Engineer: How does a nanobody grip a site where greasy side chains lie among acidic ones and stretches of polar backbone? The target is a DUF4249 family protein from Flavobacteriales.

Target sequence: MNCNYIKNITTLGLALGVFTLTSCEPDDICLAEEAPFVTLKMYYPNSDTDLEDTIFYKAYVNDTLLIESGSNEKDLTVLNLPILTTENRTIKYILEQGSTYKTKFINGNDTVVTTHQAPQDIIYVNYQIDNKYNSKACGFGVFFKDATFTTSNNWIQNLEIVNTTIDDATSTNLNIFAEPRSY

Starting nanobody: QVQLVESGGGSVQPGESLRLSCQASGRDSLWLLMAWYRQAPGKQRELVARITVLQEIRYGDSAWGRFTISRDNTRNTVYLQMTSLNVEDTAVYYCNGFTGVASKKDPNPYYWGRGTQVTVSS

The two are predicted to dock like this:
Amino acid sequence: MNCNYIKNITTLGLALGVFTLTSCEPDDICLAEEAPFVTLKMYYPNSDTDLEDTIFYKAYVNDTLLIESGSNEKDLTVLNLPILTTENRTIKYILEQGSTYKTKFINGNDTVVTTHQAPQDIIYVNYQIDNKYNSKACGFGVFFKDATFTTSNNWIQNLEIVNTTIDDATSTNLNIFAEPRSY
Amino acid sequence: QVQLVESGGGSVQPGESLRLSCQASGRDSLWLLMAWYRQAPGKQRELVARITVLQEIRYGDSAWGRFTISRDNTRNTVYLQMTSLNVEDTAVYYCNGFTGVASKKDPNPYYWGRGTQVTVSS
């Protein structure tokens, strides 16, 4: 239980008398800025240079598609992946570098159609849940902590884990290093 | 071209209800988060409610128990159903959207509507 309003801060603070009264937190204001997204920042390999690329994703839990990206994810340097709590505490993302497309070649009476598959990688995310009760006004917040990340390393050359707490979009969870797609 | 447009504001008496809508347009991308904020005269803007694309919901202090947020992902529209309105709910209500992506050309993934006025008076 949080304390109520603190009207004055009384400093007993001589030397080591830092005022740490009980205080109770101020009355909670529910700022609920937390948004549970896995944040990716993209770079060229062995570089601090931002990679701009077209990235699409699909998110799965227990082989069921939850959601996929829209059609206009071009020239991204930052990508946030949606996440939610599940009983198995695992989410799979399939990330595609660009789109799959087809080309057509006519040779006499024959037509040859070639499919150019977008490079794909999988990122598996496993996490723990930390429920934090904030206040009567907000209820509790759901955090994703102690996350682990693995990747299939097809078009993503390296994956660097920056932060294993997944709680908002203001900090990066993963740096990924890749070359832009060659067409 | 990206726009968030609120509607449904107006004047009502205490105890009545209103439903606000916010339509996002100008992108074919998913909107990872949509939210309602409000600002009463002389006060700071505060969160009313937010909802992620995966239907995770959080309410601010002022909304808990009385307001309901929902969204239609196929229309990129977020709604705020407000019930049991009282005078303290008088404010401009703002729609907020987060696309979850950034590029060099569009480095800011957050967007705001212009707001819609809600007035509760007897």

Analyst: It has to cover nonpolar surface while leaving polar groups with suitable partners. All structures and outcomes here are computed predictions, with no binding measured. Numbering runs sequentially along each chain, without an antibody scheme.

Engineer: What does Ala102Ser, in the binder's CDR3, do to affinity?

Analyst: Predicted affinity increases, and this candidate becomes the working design. Like alanine, serine pairs its backbone with target Thr77 and Val78 and rests against Val78. Elsewhere, binder Arg58 gains a hydrogen bond to the target's Cys138 backbone, while binder Gly100 loses one to target Asn80. The unchanged local contacts leave the gain unexplained.

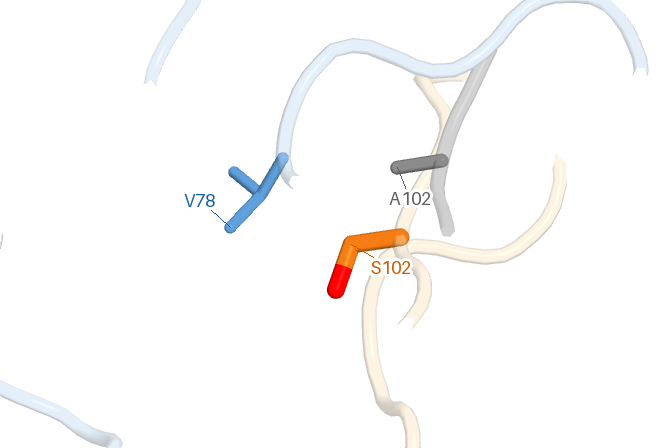
Ala102Ser beside target Val78, with the old side chain gray, the new one orange and target residues blue. Here and below, any dashes link polar atoms that lie close in one sampled model; the text goes by what most predictions agree on, which may be fewer bonds.

Engineer: Would you expect the neighboring Val101Asp to bind less well than the working design?

Analyst: Yes, much weaker binding is expected, so valine stays. It packs against target Leu76, whereas the aspartate candidate has no reliable placement. A carboxylate is probably a poor partner for leucine, especially with target Glu73 nearby.

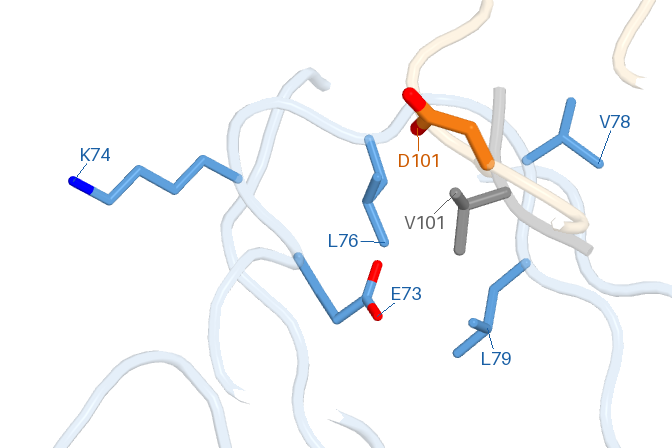
Val101Asp laid onto the earlier pose, near target Glu73, Leu76 and Val78.

Engineer: With Leu30Ile in CDR1, is the binder stronger or weaker?

Analyst: Neither, by prediction, and leucine is retained. Both isomers touch target Ile67, and binder Leu54 adds a contact with target Ile83. The branching at position 30 seems to matter little.

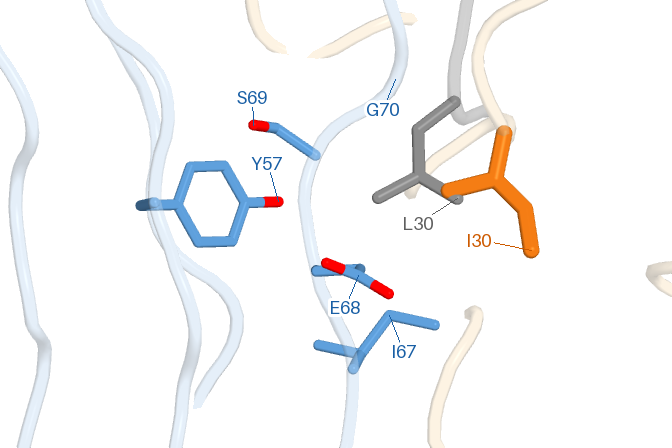
Leu30Ile with target Tyr57, Ile67 and Gly70.

Engineer: How does Trp31Phe, also in CDR1, affect affinity?

Analyst: Modelled affinity rises, and the substitution is carried forward. Neither ring touches the target consistently, but other contacts shift. Binder Leu47 and Arg50 now meet target Ala32, and binder Thr52 meets target Phe37, while binder Leu30, Tyr37 and Tyr110 each lose a contact. The smaller ring may let the binder settle differently, though that is an inference.

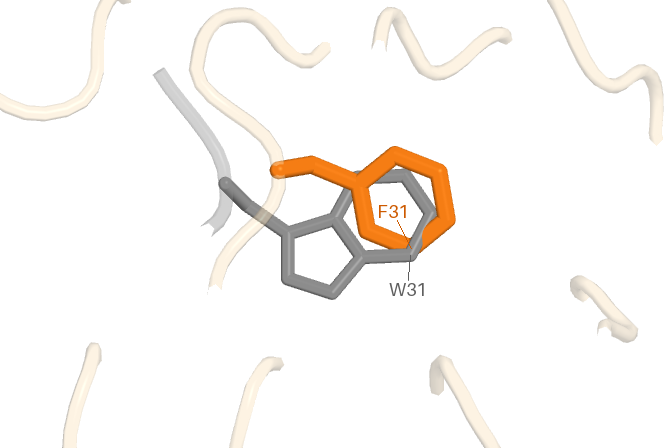
Trp31Phe, with no target residue close enough to draw.

Engineer: Should we anticipate weaker binding from Ser29Glu in the same loop?

Analyst: Yes, far weaker binding is predicted, and serine remains. Its hydroxyl hydrogen-bonds to target Glu73. Glutamate instead bonds to the target backbone from Gly70 to Asn72 and to the Asn72 side chain, but brings its negative charge close to Glu73. Binder Leu33 and Arg50 also lose contacts. Repulsion plausibly outweighs the added hydrogen bonds.

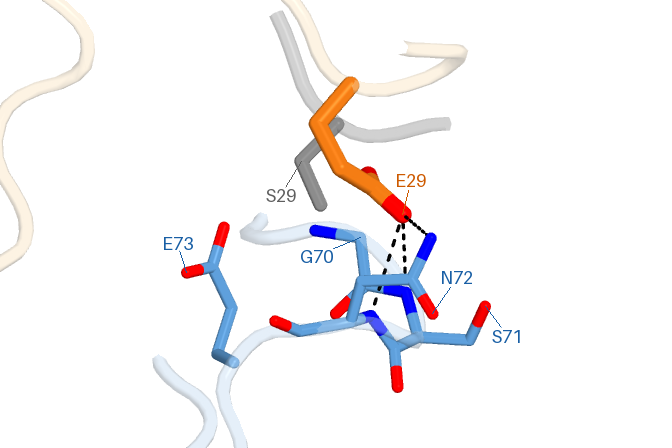
Ser29Glu beside target Gly70, Ser71, Asn72 and Glu73.

Engineer: Would Arg58Leu, in CDR2, make a stronger or weaker binder?

Analyst: It is computed to be comparable, so arginine stays. Arginine hydrogen-bonds to target Asn134 and the Cys138 backbone and leans on Phe143. Leucine only packs against Cys138, while binder Glu56 picks up target Leu84. Those arginine bonds appear dispensable, perhaps because water serves these groups about as well.

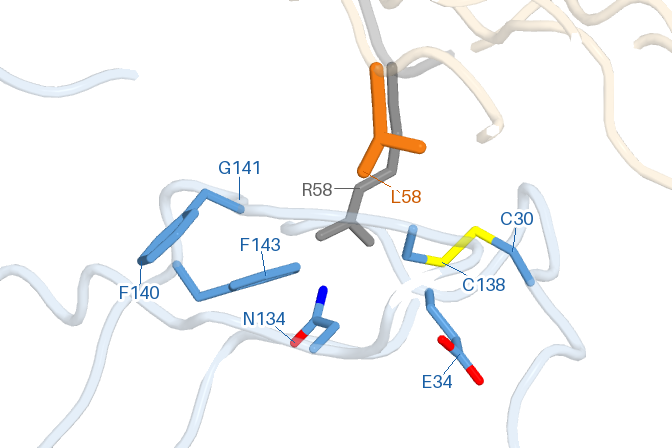
Arg58Leu with target Asn134, Cys138 and Phe143.

Engineer: What is the effect of Phe98Lys, in CDR3?

Analyst: Predicted affinity falls sharply, and phenylalanine is kept. Its ring fits against target Phe37, Asn80 and Ala169, while lysine reaches only Phe37. Binder Leu32 gains target Pro82, but binder Tyr37, Leu47 and Arg50 all leave target Ala32. A flexible, charged chain probably cannot replace a flat nonpolar surface here.

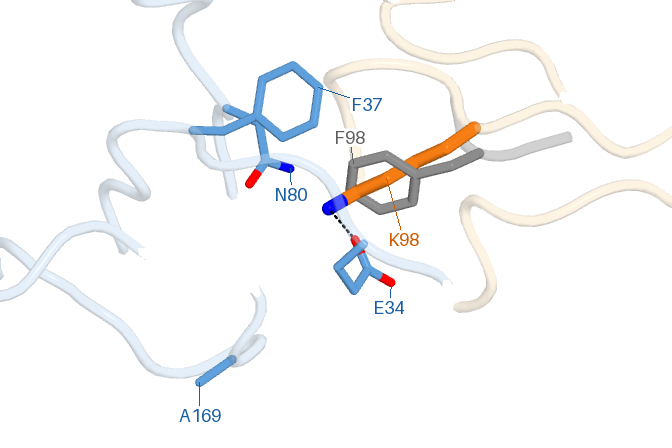
Phe98Lys among target Phe37, Asn80 and Ala169.

Engineer: Is Leu54Asp, in CDR2, likely to bind less well?

Analyst: Yes, the prediction is much weaker binding, and leucine stays. It nestles among target Leu66, Ile67, Pro82, Ile83 and Leu84, whereas aspartate yields no dependable model of the complex. Burying a carboxylate in that hydrophobic patch would likely strip away its water with nothing to compensate.

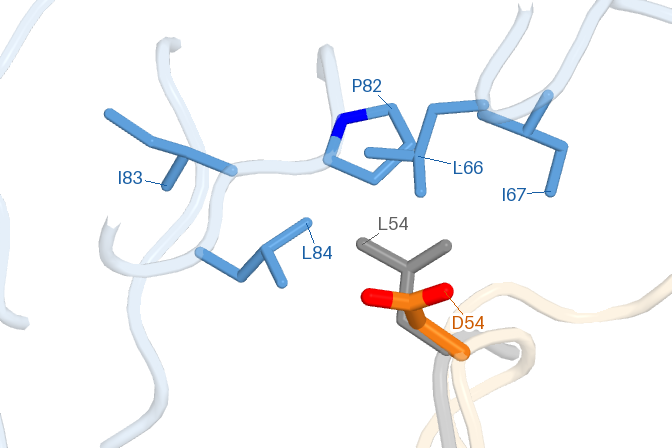
Leu54Asp laid onto the earlier pose, among target Leu66, Ile67, Pro82, Ile83 and Leu84.

Engineer: Back in CDR1, is Ser29Asn stronger or weaker?

Analyst: Predicted binding is about the same, so the working design keeps serine. Asparagine preserves the hydrogen bond to target Glu73, adds one to the Ser71 backbone and packs against Gly70 and Glu73. That a larger neutral residue is tolerated supports charge as glutamate's problem, although glutamate is also longer.

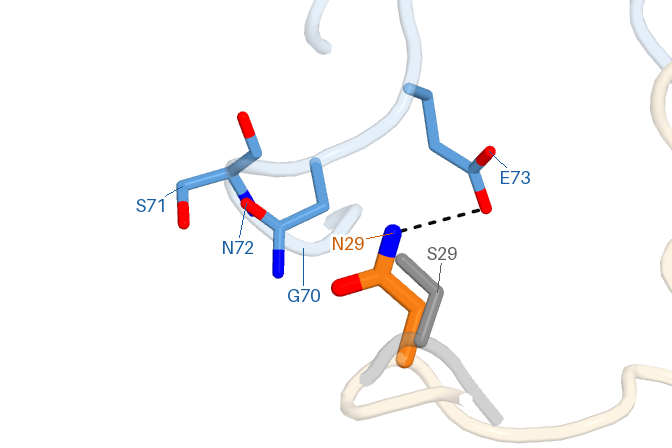
Ser29Asn beside target Gly70, Ser71 and Glu73.

Engineer: How does affinity respond to Thr52Val in CDR2?

Analyst: It is predicted to increase, and valine joins the working design. Both residues pack against target Phe37, but valine has a methyl in place of the hydroxyl, which probably suits the aromatic ring better. In the binder's framework, Tyr37 trades target Ala32 for Ile29 and Cys30, including a hydrogen bond to the Cys30 backbone. Binder Leu33 and Leu47 each lose a contact, so the effect may not be purely local.

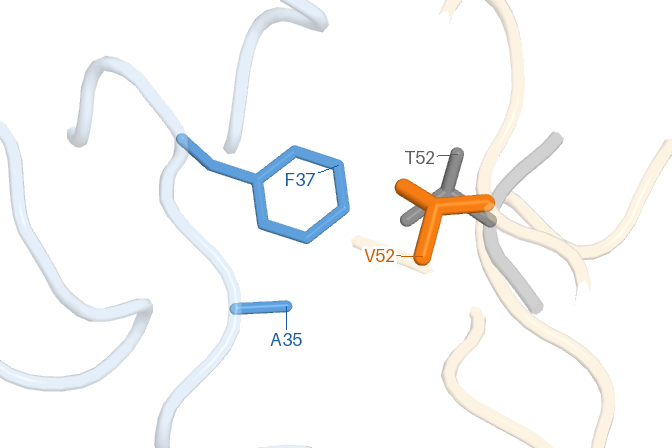
Thr52Val beside target Ala35 and Phe37.

Engineer: Would you anticipate a loss of binding with Leu30Val in CDR1?

Analyst: No, comparable binding is anticipated, and leucine remains. In this working design neither residue makes a lasting target contact, and the candidate loses only the packing of binder Gln44 against target Ile29. Position 30 seems indifferent among the aliphatic residues tried.

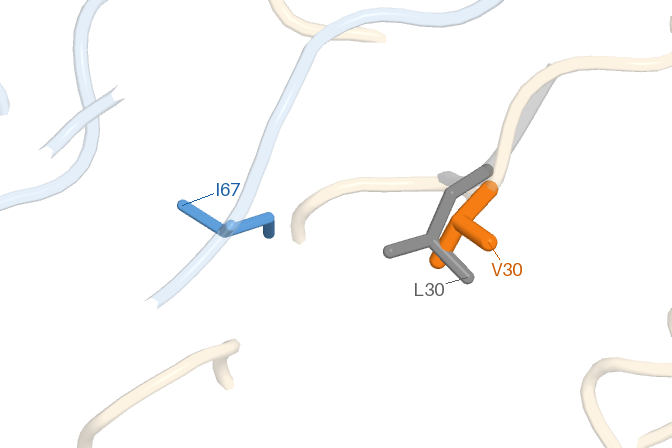
Leu30Val with target Ile67.

Engineer: If Val52Tyr is made in CDR2, is the result stronger or weaker?

Analyst: Much weaker, as modelled, so valine is retained. Tyrosine gives up the packing against target Phe37 and only grazes Pro36. Nearby, binder Val53 loses target Pro82, and binder Gln55 loses its bond to the target's Pro36 backbone. The ring is probably too bulky for a space that takes threonine or valine.

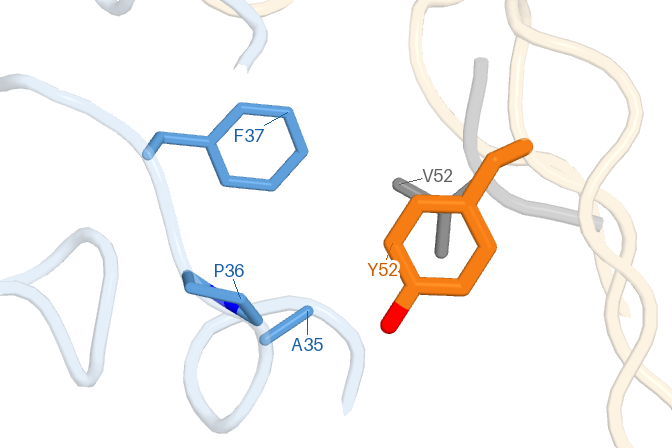
Val52Tyr near target Ala35, Pro36 and Phe37.

Engineer: What does Ser103Tyr, in CDR3, do to affinity?

Analyst: There is no discernible predicted effect, and serine stays. It just brushes the target from Lys74 to Thr77, while tyrosine hydrogen-bonds to Glu73 and packs against Asp75 and Leu76. However, binder Lys104 loses its contact with target Asp50 and its salt bridge to target Glu52. The gains and losses may cancel.

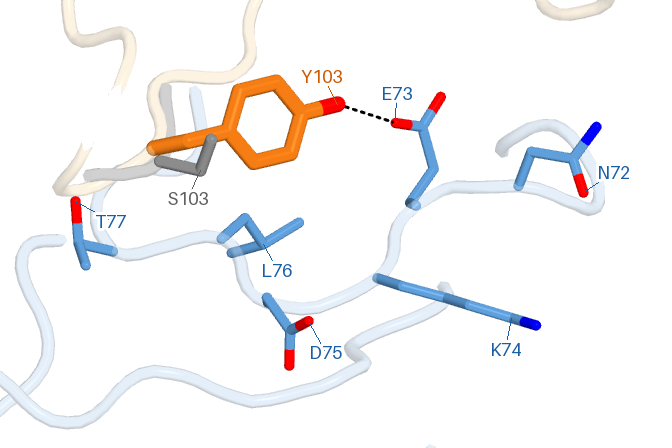
Ser103Tyr with target Glu73, Asp75 and Leu76.

Engineer: Would Arg50Trp, in CDR2, be expected to bind less well?

Analyst: Yes, far weaker binding is expected, so arginine is kept. It only skims target Cys30, Leu31 and Ala35. With tryptophan the binder adopts a different pose, placing the ring against the target's Tyr101, Thr103 and Tyr183. The original arrangement may lack room for a rigid indole or depend on the positive charge, but arginine's light contacts do not settle that.

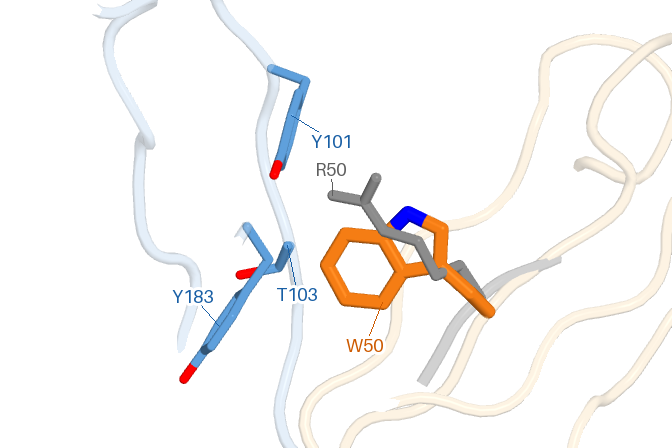
Arg50Trp with the old binder laid onto the new pose, near target Tyr101, Thr103 and Tyr183.

Engineer: Does Ser103His, in CDR3, give a stronger or weaker binder?

Analyst: Neither, in the prediction, and serine remains. Histidine replaces serine's glancing contacts with a hydrogen bond to the target's Lys74 backbone and packing against Leu76. Binder Lys104 again loses target Asp50 and Glu52, and binder Val101 loses target Glu73. Like tyrosine, it seems to gain contacts at its neighbors' expense.

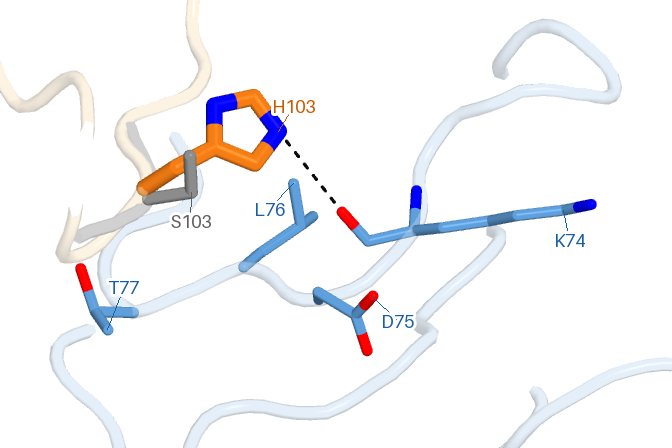
Ser103His beside target Lys74, Asp75, Leu76 and Thr77.

Engineer: What is the effect of Phe98Tyr, in CDR3?

Analyst: Computed affinity decreases, though less than with lysine, and phenylalanine stays. Tyrosine keeps target Phe37, Asn80 and Ala169, adds Ala32, and hydrogen-bonds to Asn80 and the Ala169 backbone. Yet binder Gln44 and Val101 lose contacts, and binder Lys104 loses its salt bridge. Accommodating the hydroxyl may shift the binder or cost more in lost hydration than the new bonds repay.

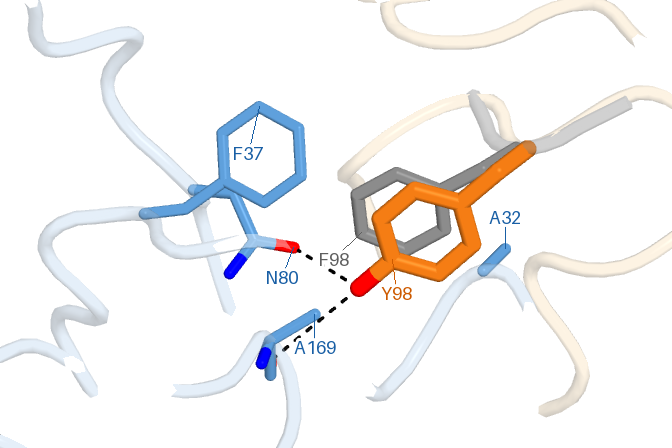
Phe98Tyr among target Ala32, Phe37, Asn80 and Ala169.

Engineer: Which design comes out best overall?

Analyst: The one combining Ala102Ser, Trp31Phe and Thr52Val. It is predicted to bind far better than the starting nanobody, with a confidently modelled interface.

Final sequence: QVQLVESGGGSVQPGESLRLSCQASGRDSLFLLMAWYRQAPGKQRELVARIVVLQEIRYGDSAWGRFTISRDNTRNTVYLQMTSLNVEDTAVYYCNGFTGVSSKKDPNPYYWGRGTQVTVSS

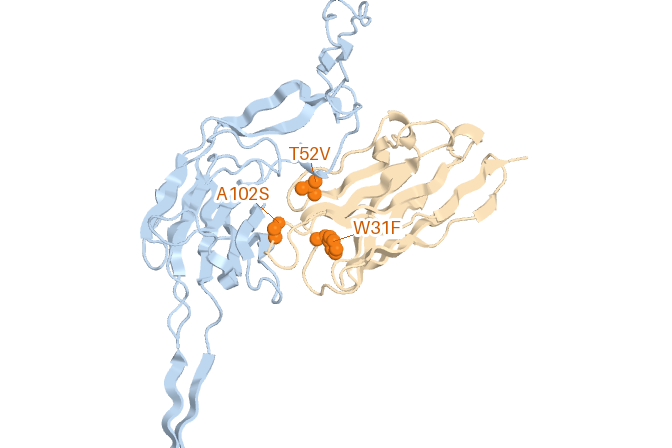
The final complex, with the target pale blue, the binder pale orange and side chains that differ from the start as orange spheres.

Engineer: What does this target want from a binder?

Analyst: The predictions favor well-fitted nonpolar side chains at the core. Binder Phe98 and a compact Val52 meet target Phe37, binder Leu54 fills the patch around target Ile67 and Pro82, and binder Val101 covers target Leu76. Alongside, binder Gly100 and Ser102 pair their backbones with the target strand from Thr77 to Asn80.

On the binder, serine is favored over alanine at 102, phenylalanine over tryptophan at 31, and a neutral hydrogen-bond donor at 29, facing target Glu73. Positions 30, 58 and 103 tolerate the substitutions tried without predicted benefit. The models argue against acids at 29, 54 and 101, lysine or tyrosine at 98, and bulky rings at 50 and 52. Extra hydrogen bonds alone do not bring better predicted binding when charge or fit suffers.